Researcher: What is the starting design, and how does it sit? The target is a PadR family transcriptional regulator from Bacillota, and the binder is a nanobody, numbered sequentially along its chain.

Target: MYKLYILLLELMNMKNKTSISLNEPSFYILLALSKESMSGYELTRNILNITKGRLEVRTGTMYPTLKKLVDLNLIEQVDESSQERNKKTYQLTEEGKKALQDEVDMLKEKLEEVKLIMNET

Starting nanobody: QVQLQESGGGLVQAGGSLRLSCAASGNTSSIYRMGWYRQAPGKEREFVASISWNGRTDYADSVKGRFTISRDNAKNTVYLQMNSLKPEDTAVYYCAVSLNILSDPREDYDYWGQGTQVTVSS

Here is the predicted structure of the unmutated complex.
């Protein structure tokens, strides 16, 4: 009994370690970039629209979050070669697409678990 | 705009194997699922297998254990390894992709290939 309990705890810890935990701004940045590359300005507008006004990611949060996501190799800067604009545009990396898919799969699983508990149907 | 190119079809004896390939080109950055369908003469197109970007797979019951879907994300290419082929597997095989991260493995495909013929002789 005690050995099985310890094994279950270790398996739970391994599952937690293999998934990337996305905070809310990070999740919505990845989600917005799933359709097309965007600048920080475009991300602020798109996230506000997606969330119907609930989440406004302003400069003070947006750019540090973008830096963290770049450092994690979940997004990358793409230069548009427009010197007159000097616009910084971002896109998902292969790892970013995987992380977003993993998060979406987890949300689906949680919803099914809620349905199971609430209605057993 | 995504273009899909299938290859690897052909004629094979029952019990044999084939490997299909499908390469995606064009605006591939938003691909989240790739799959295979087939259509035999006089029948409706049916689901065969799918794989999501993070590697999760789904298989039709009729092919489970015999067919394996895999992909190379760097090449935007999906493969279907078909083993233990039966005459009933004779069909045109179509590659499909979805740009929707929420897509059902068996529905909501956005772009389709032209198909490749697989013929399994008895």
């Amino acid at each position: 009994m005690y050995k099985l309990y310890i094994l279950l705890l270790e398996l739970m810890n391994m599952k937690n370690k293999t998934s990337i935990s996305l905070n809310e701004p990070s999740f919505y940045i990845l989600l917005a970039l799933s359709k097309e590359s965007m600048s920080g300005y475009e991300l602020t507008r798109n996230i506000l629209n997606i969330t119907k006004g609930r989440l406004e990611v302003r400069t003070g949060t947006m750019y540090p979050t973008l830096k963290k996501l770049v450092d994690l190799n979940l997004i990358e800067q793409v230069d548009e070669s427009s010197q007159e604009r000097n616009k910084k545009t971002y896109q998902l990396t292969e790892e970013g697409k995987k992380a977003l898919q993993d998060e979406v799969d987890m949300l689906k699983e949680k919803l099914e678990e809620v349905k199971l508990i609430m209605n057993e149907t | 705009q995504v273009q899909l190119q299938e290859s690897g079809g052909g004629l094979v004896q029952a019990g044999g194997s084939l490997r299909l390939s499908c390469a995606a080109s064009g605006n591939t950055s938003s691909i989240y699922r790739m799959g295979w369908y087939r259509q035999a003469p006089g029948k409706e197109r049916e689901f065969v297998a799918s794989i999501s970007w993070n590697g999760r797979t789904d298989y039709a019951d009729s092919v489970k254990g015999r067919f394996t879907i895999s992909r190379d994300n760097a090449k935007n290419t999906v493969y279907l390894q078909m083993n233990s082929l039966k005459p009933e597997d004779t069909a045109v095989y179509y590659c499909a992709v979805s740009l929707n991260i929420l897509s059902d493995p068996r529905e909501d495909y956005d772009y389709w290939g032209q198909g490749t013929q697989v013929t399994v002789s008895s």

Modeller: Every structure and outcome here is computed, and none is measured. The nanobody lies mainly along the target helix running from Glu94 to Lys108. Its CDR1 meets target Ser34 and Lys97, and its CDR2 reaches from target Glu94 to Glu109. Ile101 of CDR3 rests against target Leu100, Gln101 and Val104, while framework Asn73 touches target Glu94.

Researcher: The first step puts tyrosine in place of Ser29 in CDR1, whose backbone hydrogen-bonds to target Lys97. What happens?

Modeller: Predicted binding is much weaker, and the complex has no reliable placement. The bulky ring may be hard to accommodate in this version of the binder.

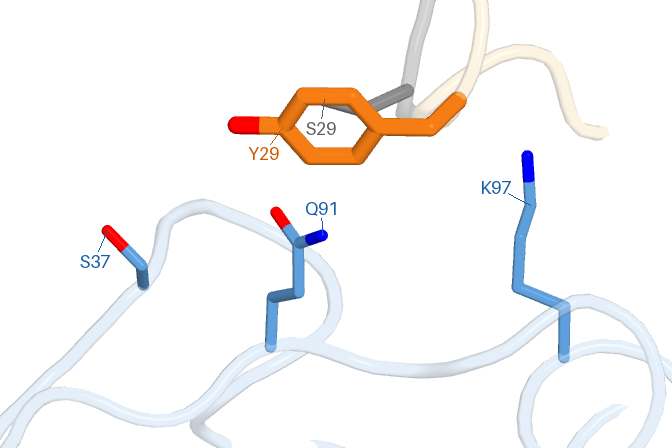
Tyrosine in place of Ser29 near target Ser37, Gln91 and Lys97, with the old side chain gray, the new one orange and target residues blue. Here and below, any dashes link polar atoms that lie close in one sampled model; some don't hold up in repeat predictions, and the text doesn't count them.

Researcher: What about arginine in place of Trp53 with tyrosine in place of Arg56, both in CDR2? Trp53 lies against target Glu94, Lys97 and Lys98 and hydrogen-bonds to the Glu94 backbone. Arg56 forms salt bridges with target Asp105 and Glu109.

Modeller: The pair is computed to be strongly unfavorable, leaving the pose uncertain. It brings a positive charge beside lysines and removes one from an acidic patch, so either mutation could be responsible.

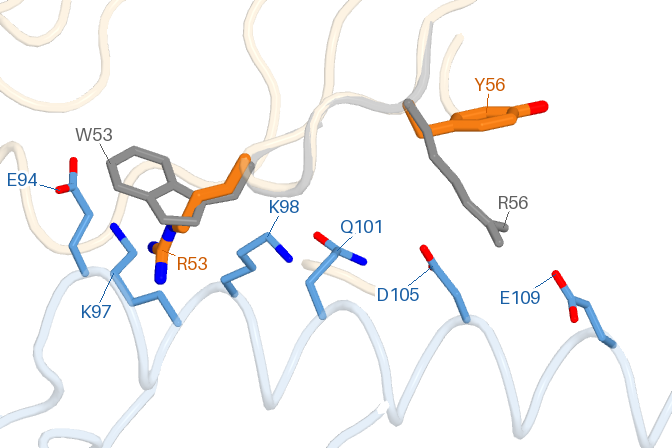
Arginine in place of Trp53 and tyrosine in place of Arg56, with target Glu94, Lys97, Lys98, Asp105 and Glu109.

Researcher: And serine in place of that same Trp53, with isoleucine in place of Thr28, a CDR1 residue that just grazes target Lys97?

Modeller: Predicted binding is far weaker, with no dependable pose. Serine cannot cover the surface that the ring did, which is a plausible cause, though the two mutations are not separated.

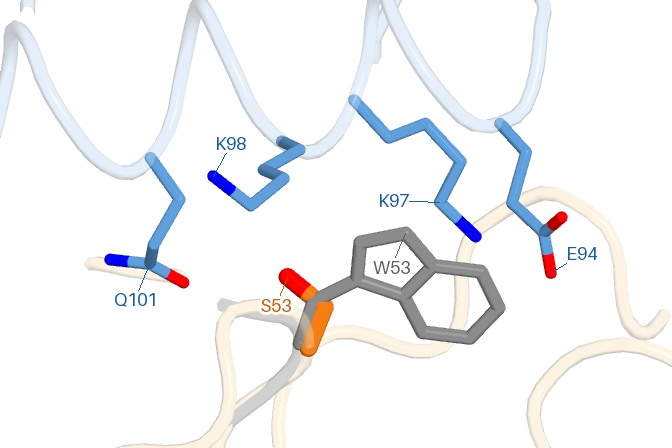
Serine in place of Trp53, with target Glu94, Lys97, Lys98 and Gln101.

Researcher: Asn54 in CDR2 touches target Gln101 and hydrogen-bonds to Asp102 and Asp105. How does glutamine in place of Asn54 fare?

Modeller: It is computed to be very unfavorable, and no clear binding mode emerges. Glutamine keeps the amide but adds a carbon, so those bonds may depend on asparagine's exact reach.

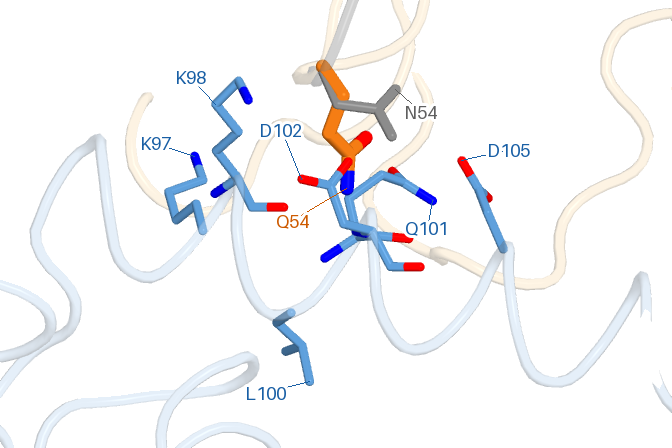
Glutamine in place of Asn54, with target Gln101, Asp102 and Asp105.

Researcher: Next is phenylalanine in place of Ser30 in CDR1, which lightly brushes target Ser34, Lys35 and Lys97.

Modeller: Predicted binding is weaker, and the placement is doubtful. A large nonpolar ring may suit this polar edge poorly.

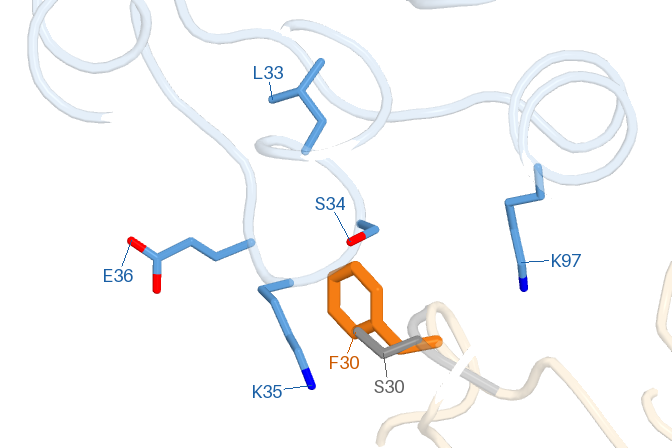
Phenylalanine in place of Ser30, with target Ser34, Lys35 and Lys97.

Researcher: Tyr32 in CDR1 rests against target Ser34 and Lys97. What does tryptophan in place of Tyr32 do?

Modeller: Predicted binding is stronger, and this becomes the running best. Trp32 contacts target Lys97, Leu100 and Gln101. Its broader ring probably covers more of the helix, including the hydrophobic leucine.

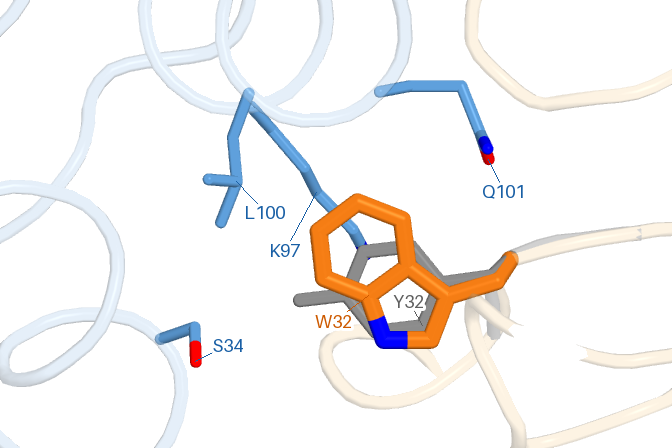
Tryptophan in place of Tyr32, with target Ser34, Lys97, Leu100 and Gln101.

Researcher: On that design, what about tyrosine in place of Trp53, which still lies on target Glu94, Lys97 and Lys98?

Modeller: The mutation is computed to be favorable and is carried forward. Tyr53 meets the same residues, probably laying its ring along their aliphatic stems. Meanwhile, the binder loses hydrogen bonds from its Ile31 backbone to target Lys97 and from Asn73 to target Glu94, so the contacts do not explain the gain.

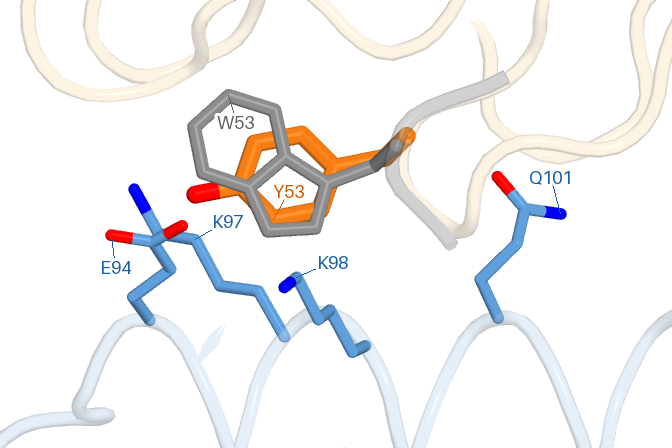
Tyrosine in place of Trp53, with target Glu94, Lys97, Lys98 and Gln101.

Researcher: Now take tyrosine in place of Ser29 with alanine in place of Ser103. Ser29 keeps its backbone bond to target Lys97, and Ser103 in CDR3 skims target Lys108.

Modeller: Against the running best, predicted binding is much weaker, and the pose is unresolved. This resembles the result for Tyr29 alone, although the alanine's share is unknown.

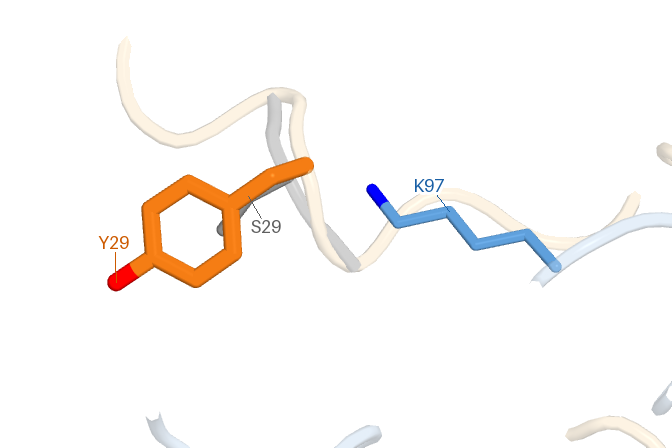
Tyrosine in place of Ser29, with target Lys97.

Researcher: And tyrosine in place of Ser29 with glycine in place of Arg33? That CDR1 arginine sits near target Lys108, another positive charge.

Modeller: This combination is computed to be favorable, and both mutations join the running best. Tyr29 keeps the backbone bond to target Lys97, hydrogen-bonds to the backbones of target Leu33 and Leu92, and nestles among target Lys35, Glu36, Gln91, Leu92 and Lys97. Gly33 makes no lasting contact. Binder Trp32 loses touch with target Gln101, and Arg56 no longer packs against target Asp105, though their salt bridge stays.

Glycine may relieve charge repulsion or let the loop bend to seat the tyrosine. It never appears without another mutation in this comparison, so its separate effect is unknown.

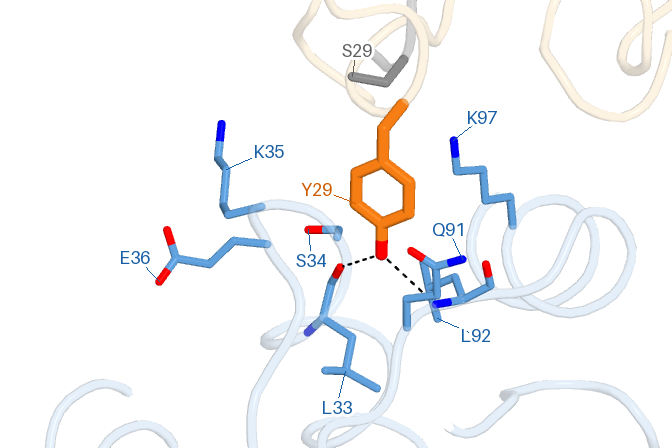
Tyrosine in place of Ser29, with target Leu33, Lys35, Glu36, Gln91, Leu92 and Lys97.

Researcher: From there, what about histidine in place of Tyr29, with tyrosine in place of Ser103, which still skims target Lys108?

Modeller: Predicted binding is weaker. His29 retains only the backbone bond to target Lys97, and Tyr103 remains marginal. Binder Ile31 regains its bond to Lys97, while Trp32 leaves target Ser34. Histidine's shorter reach is a likely cause, though it is not isolated.

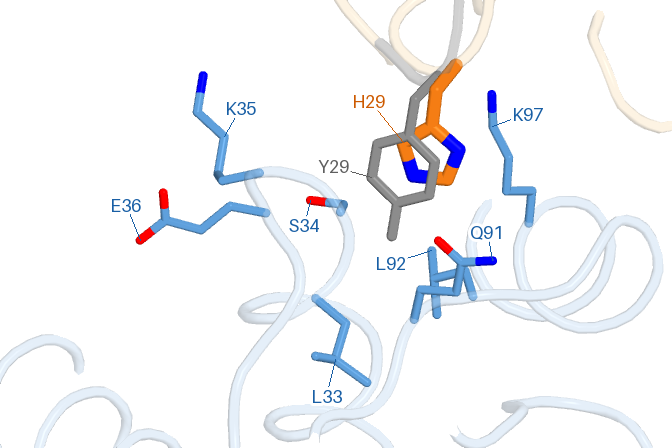
Histidine in place of Tyr29, with target Leu33, Lys35, Glu36, Gln91, Leu92 and Lys97.

Researcher: Suppose the running best takes valine in place of Tyr29 and aspartate in place of Tyr53, changing the rings beside target Leu92 and Lys98 respectively.

Modeller: That is computed to be highly unfavorable, with no trustworthy pose. Both aromatic contacts are removed together, so the blame cannot be divided.

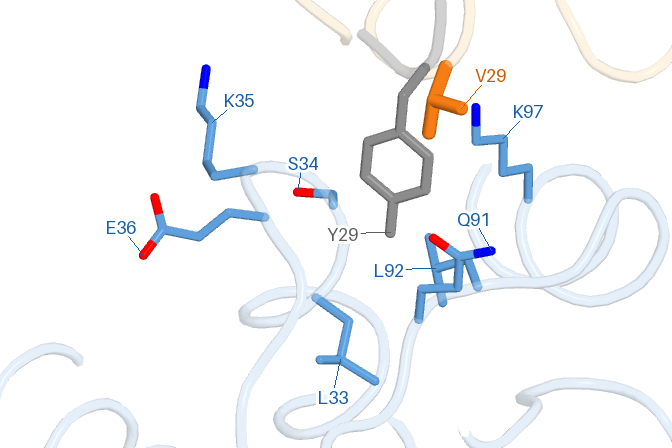
Valine in place of Tyr29, with target Leu33, Lys35, Glu36, Gln91, Leu92 and Lys97.

Researcher: What about aspartate in place of Tyr53 alone, against target Glu94, Lys97 and Lys98?

Modeller: Predicted binding is again far weaker and the placement uncertain, so this mutation suffices for a large loss. Despite the nearby lysines, the site seems to prefer a ring to a short acid, which target Glu94 may also repel.

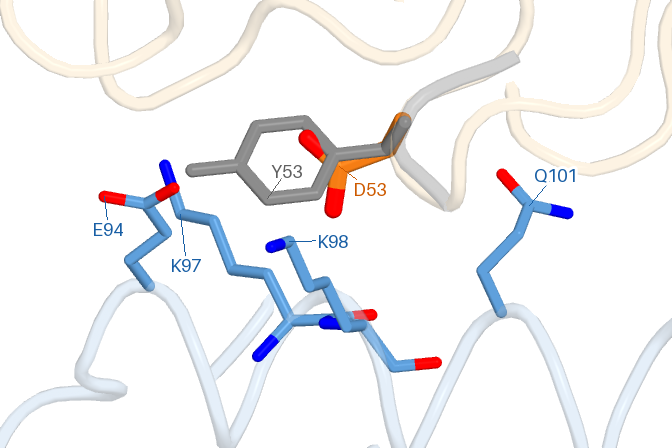
Aspartate in place of Tyr53, with target Glu94, Lys97, Lys98 and Gln101.

Researcher: Binder Asn54 now touches target Lys98 and Gln101 and still bonds to Asp102 and Asp105. How about proline in place of Asn54?

Modeller: Proline is computed to be strongly unfavorable, and the model finds no convincing pose. It cannot donate hydrogen bonds to the aspartates and may distort the loop.

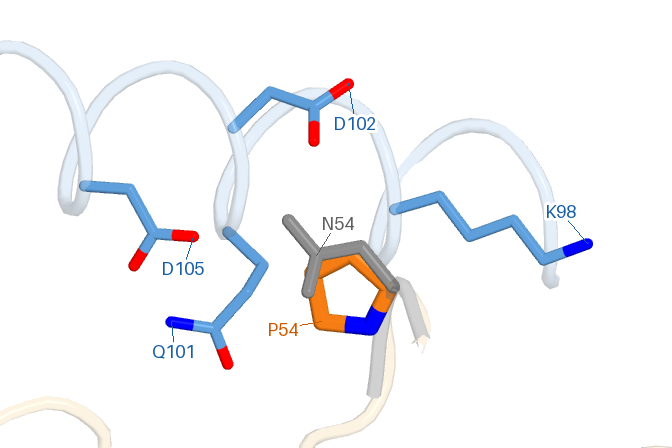
Proline in place of Asn54, with target Lys98, Gln101, Asp102 and Asp105.

Researcher: What follows from glycine in place of Tyr29, the ring that reaches the target's Leu33 and Leu92 backbones?

Modeller: Predicted binding is weaker, and Gly29 has no persistent contact. Binder Ser30 gains a hydrogen bond to target Lys97, and Trp32 and Arg56 recover their packing against target Gln101 and Asp105. However, Trp32 loses target Ser34 and Asn73 loses target Glu94. Since Gly33 is still present, the tyrosine itself appears to contribute.

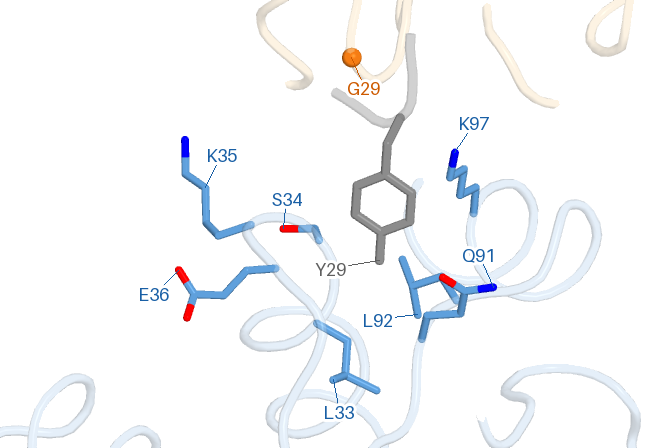
Glycine in place of Tyr29, with target Leu33, Lys35, Glu36, Gln91, Leu92 and Lys97.

Researcher: And phenylalanine in place of Tyr29 with tyrosine in place of Asn54? Those residues bond to the target's Leu33 and Leu92 backbones and to its Asp102 and Asp105, respectively.

Modeller: The pair is computed to be very unfavorable, without a settled pose. Phenylalanine lacks the hydroxyl, and tyrosine swaps a compact amide for bulk. The other Asn54 replacements suggest that the latter could be enough, leaving the hydroxyl's value unresolved.

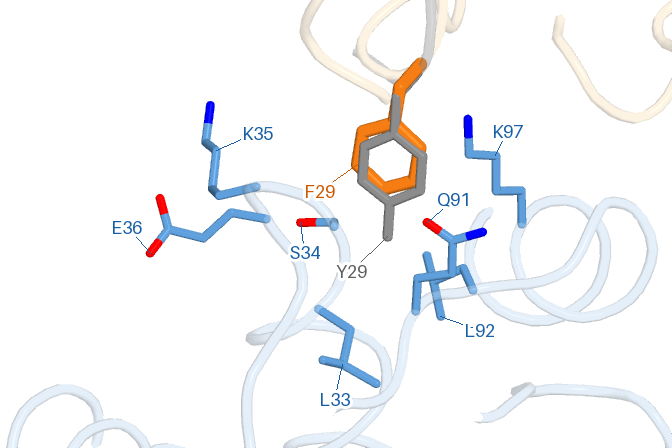
Phenylalanine in place of Tyr29, with target Leu33, Lys35, Glu36, Gln91, Leu92 and Lys97.

Researcher: Which design comes out best overall?

Modeller: The one carrying Tyr29, Trp32, Gly33 and Tyr53. Its predicted binding is much stronger than the starting design's, and its interface is modelled with confidence.

Final nanobody: QVQLQESGGGLVQAGGSLRLSCAASGNTYSIWGMGWYRQAPGKEREFVASISYNGRTDYADSVKGRFTISRDNAKNTVYLQMNSLKPEDTAVYYCAVSLNILSDPREDYDYWGQGTQVTVSS

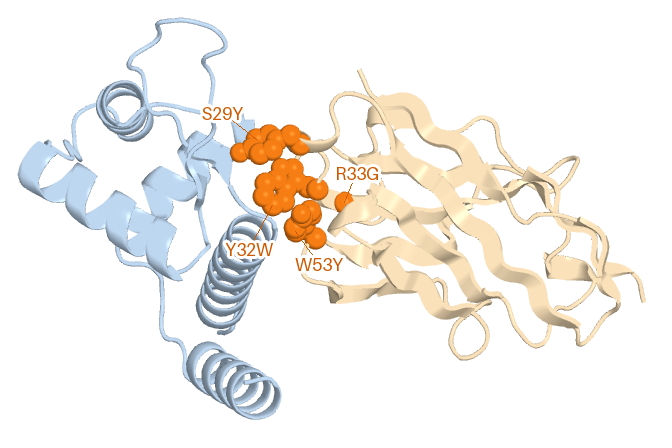
The whole final complex, with the target pale blue, the binder pale orange and side chains that differ from the start as orange spheres.

Researcher: What does this target want from a binder?

Modeller: The predictions favor aromatic rings around target Lys97: tryptophan at binder position 32, reaching target Leu100, and tyrosine at 53, across target Glu94 and Lys98. They also favor tyrosine at 29, bonding to the target's Leu33 and Leu92 backbones, though it helps only in the design that also has Gly33.

The acidic patch at target Asp102 and Asp105 is best served by the binder's compact Asn54, with Arg56 supplying a salt bridge to Asp105. Binder Ile101 provides hydrophobic contact with target Leu100 and Val104, but is never varied. The predictions argue against replacing Asn54, putting a small or charged side chain at 53, adding phenylalanine at 30, or shrinking Tyr29 once it is seated.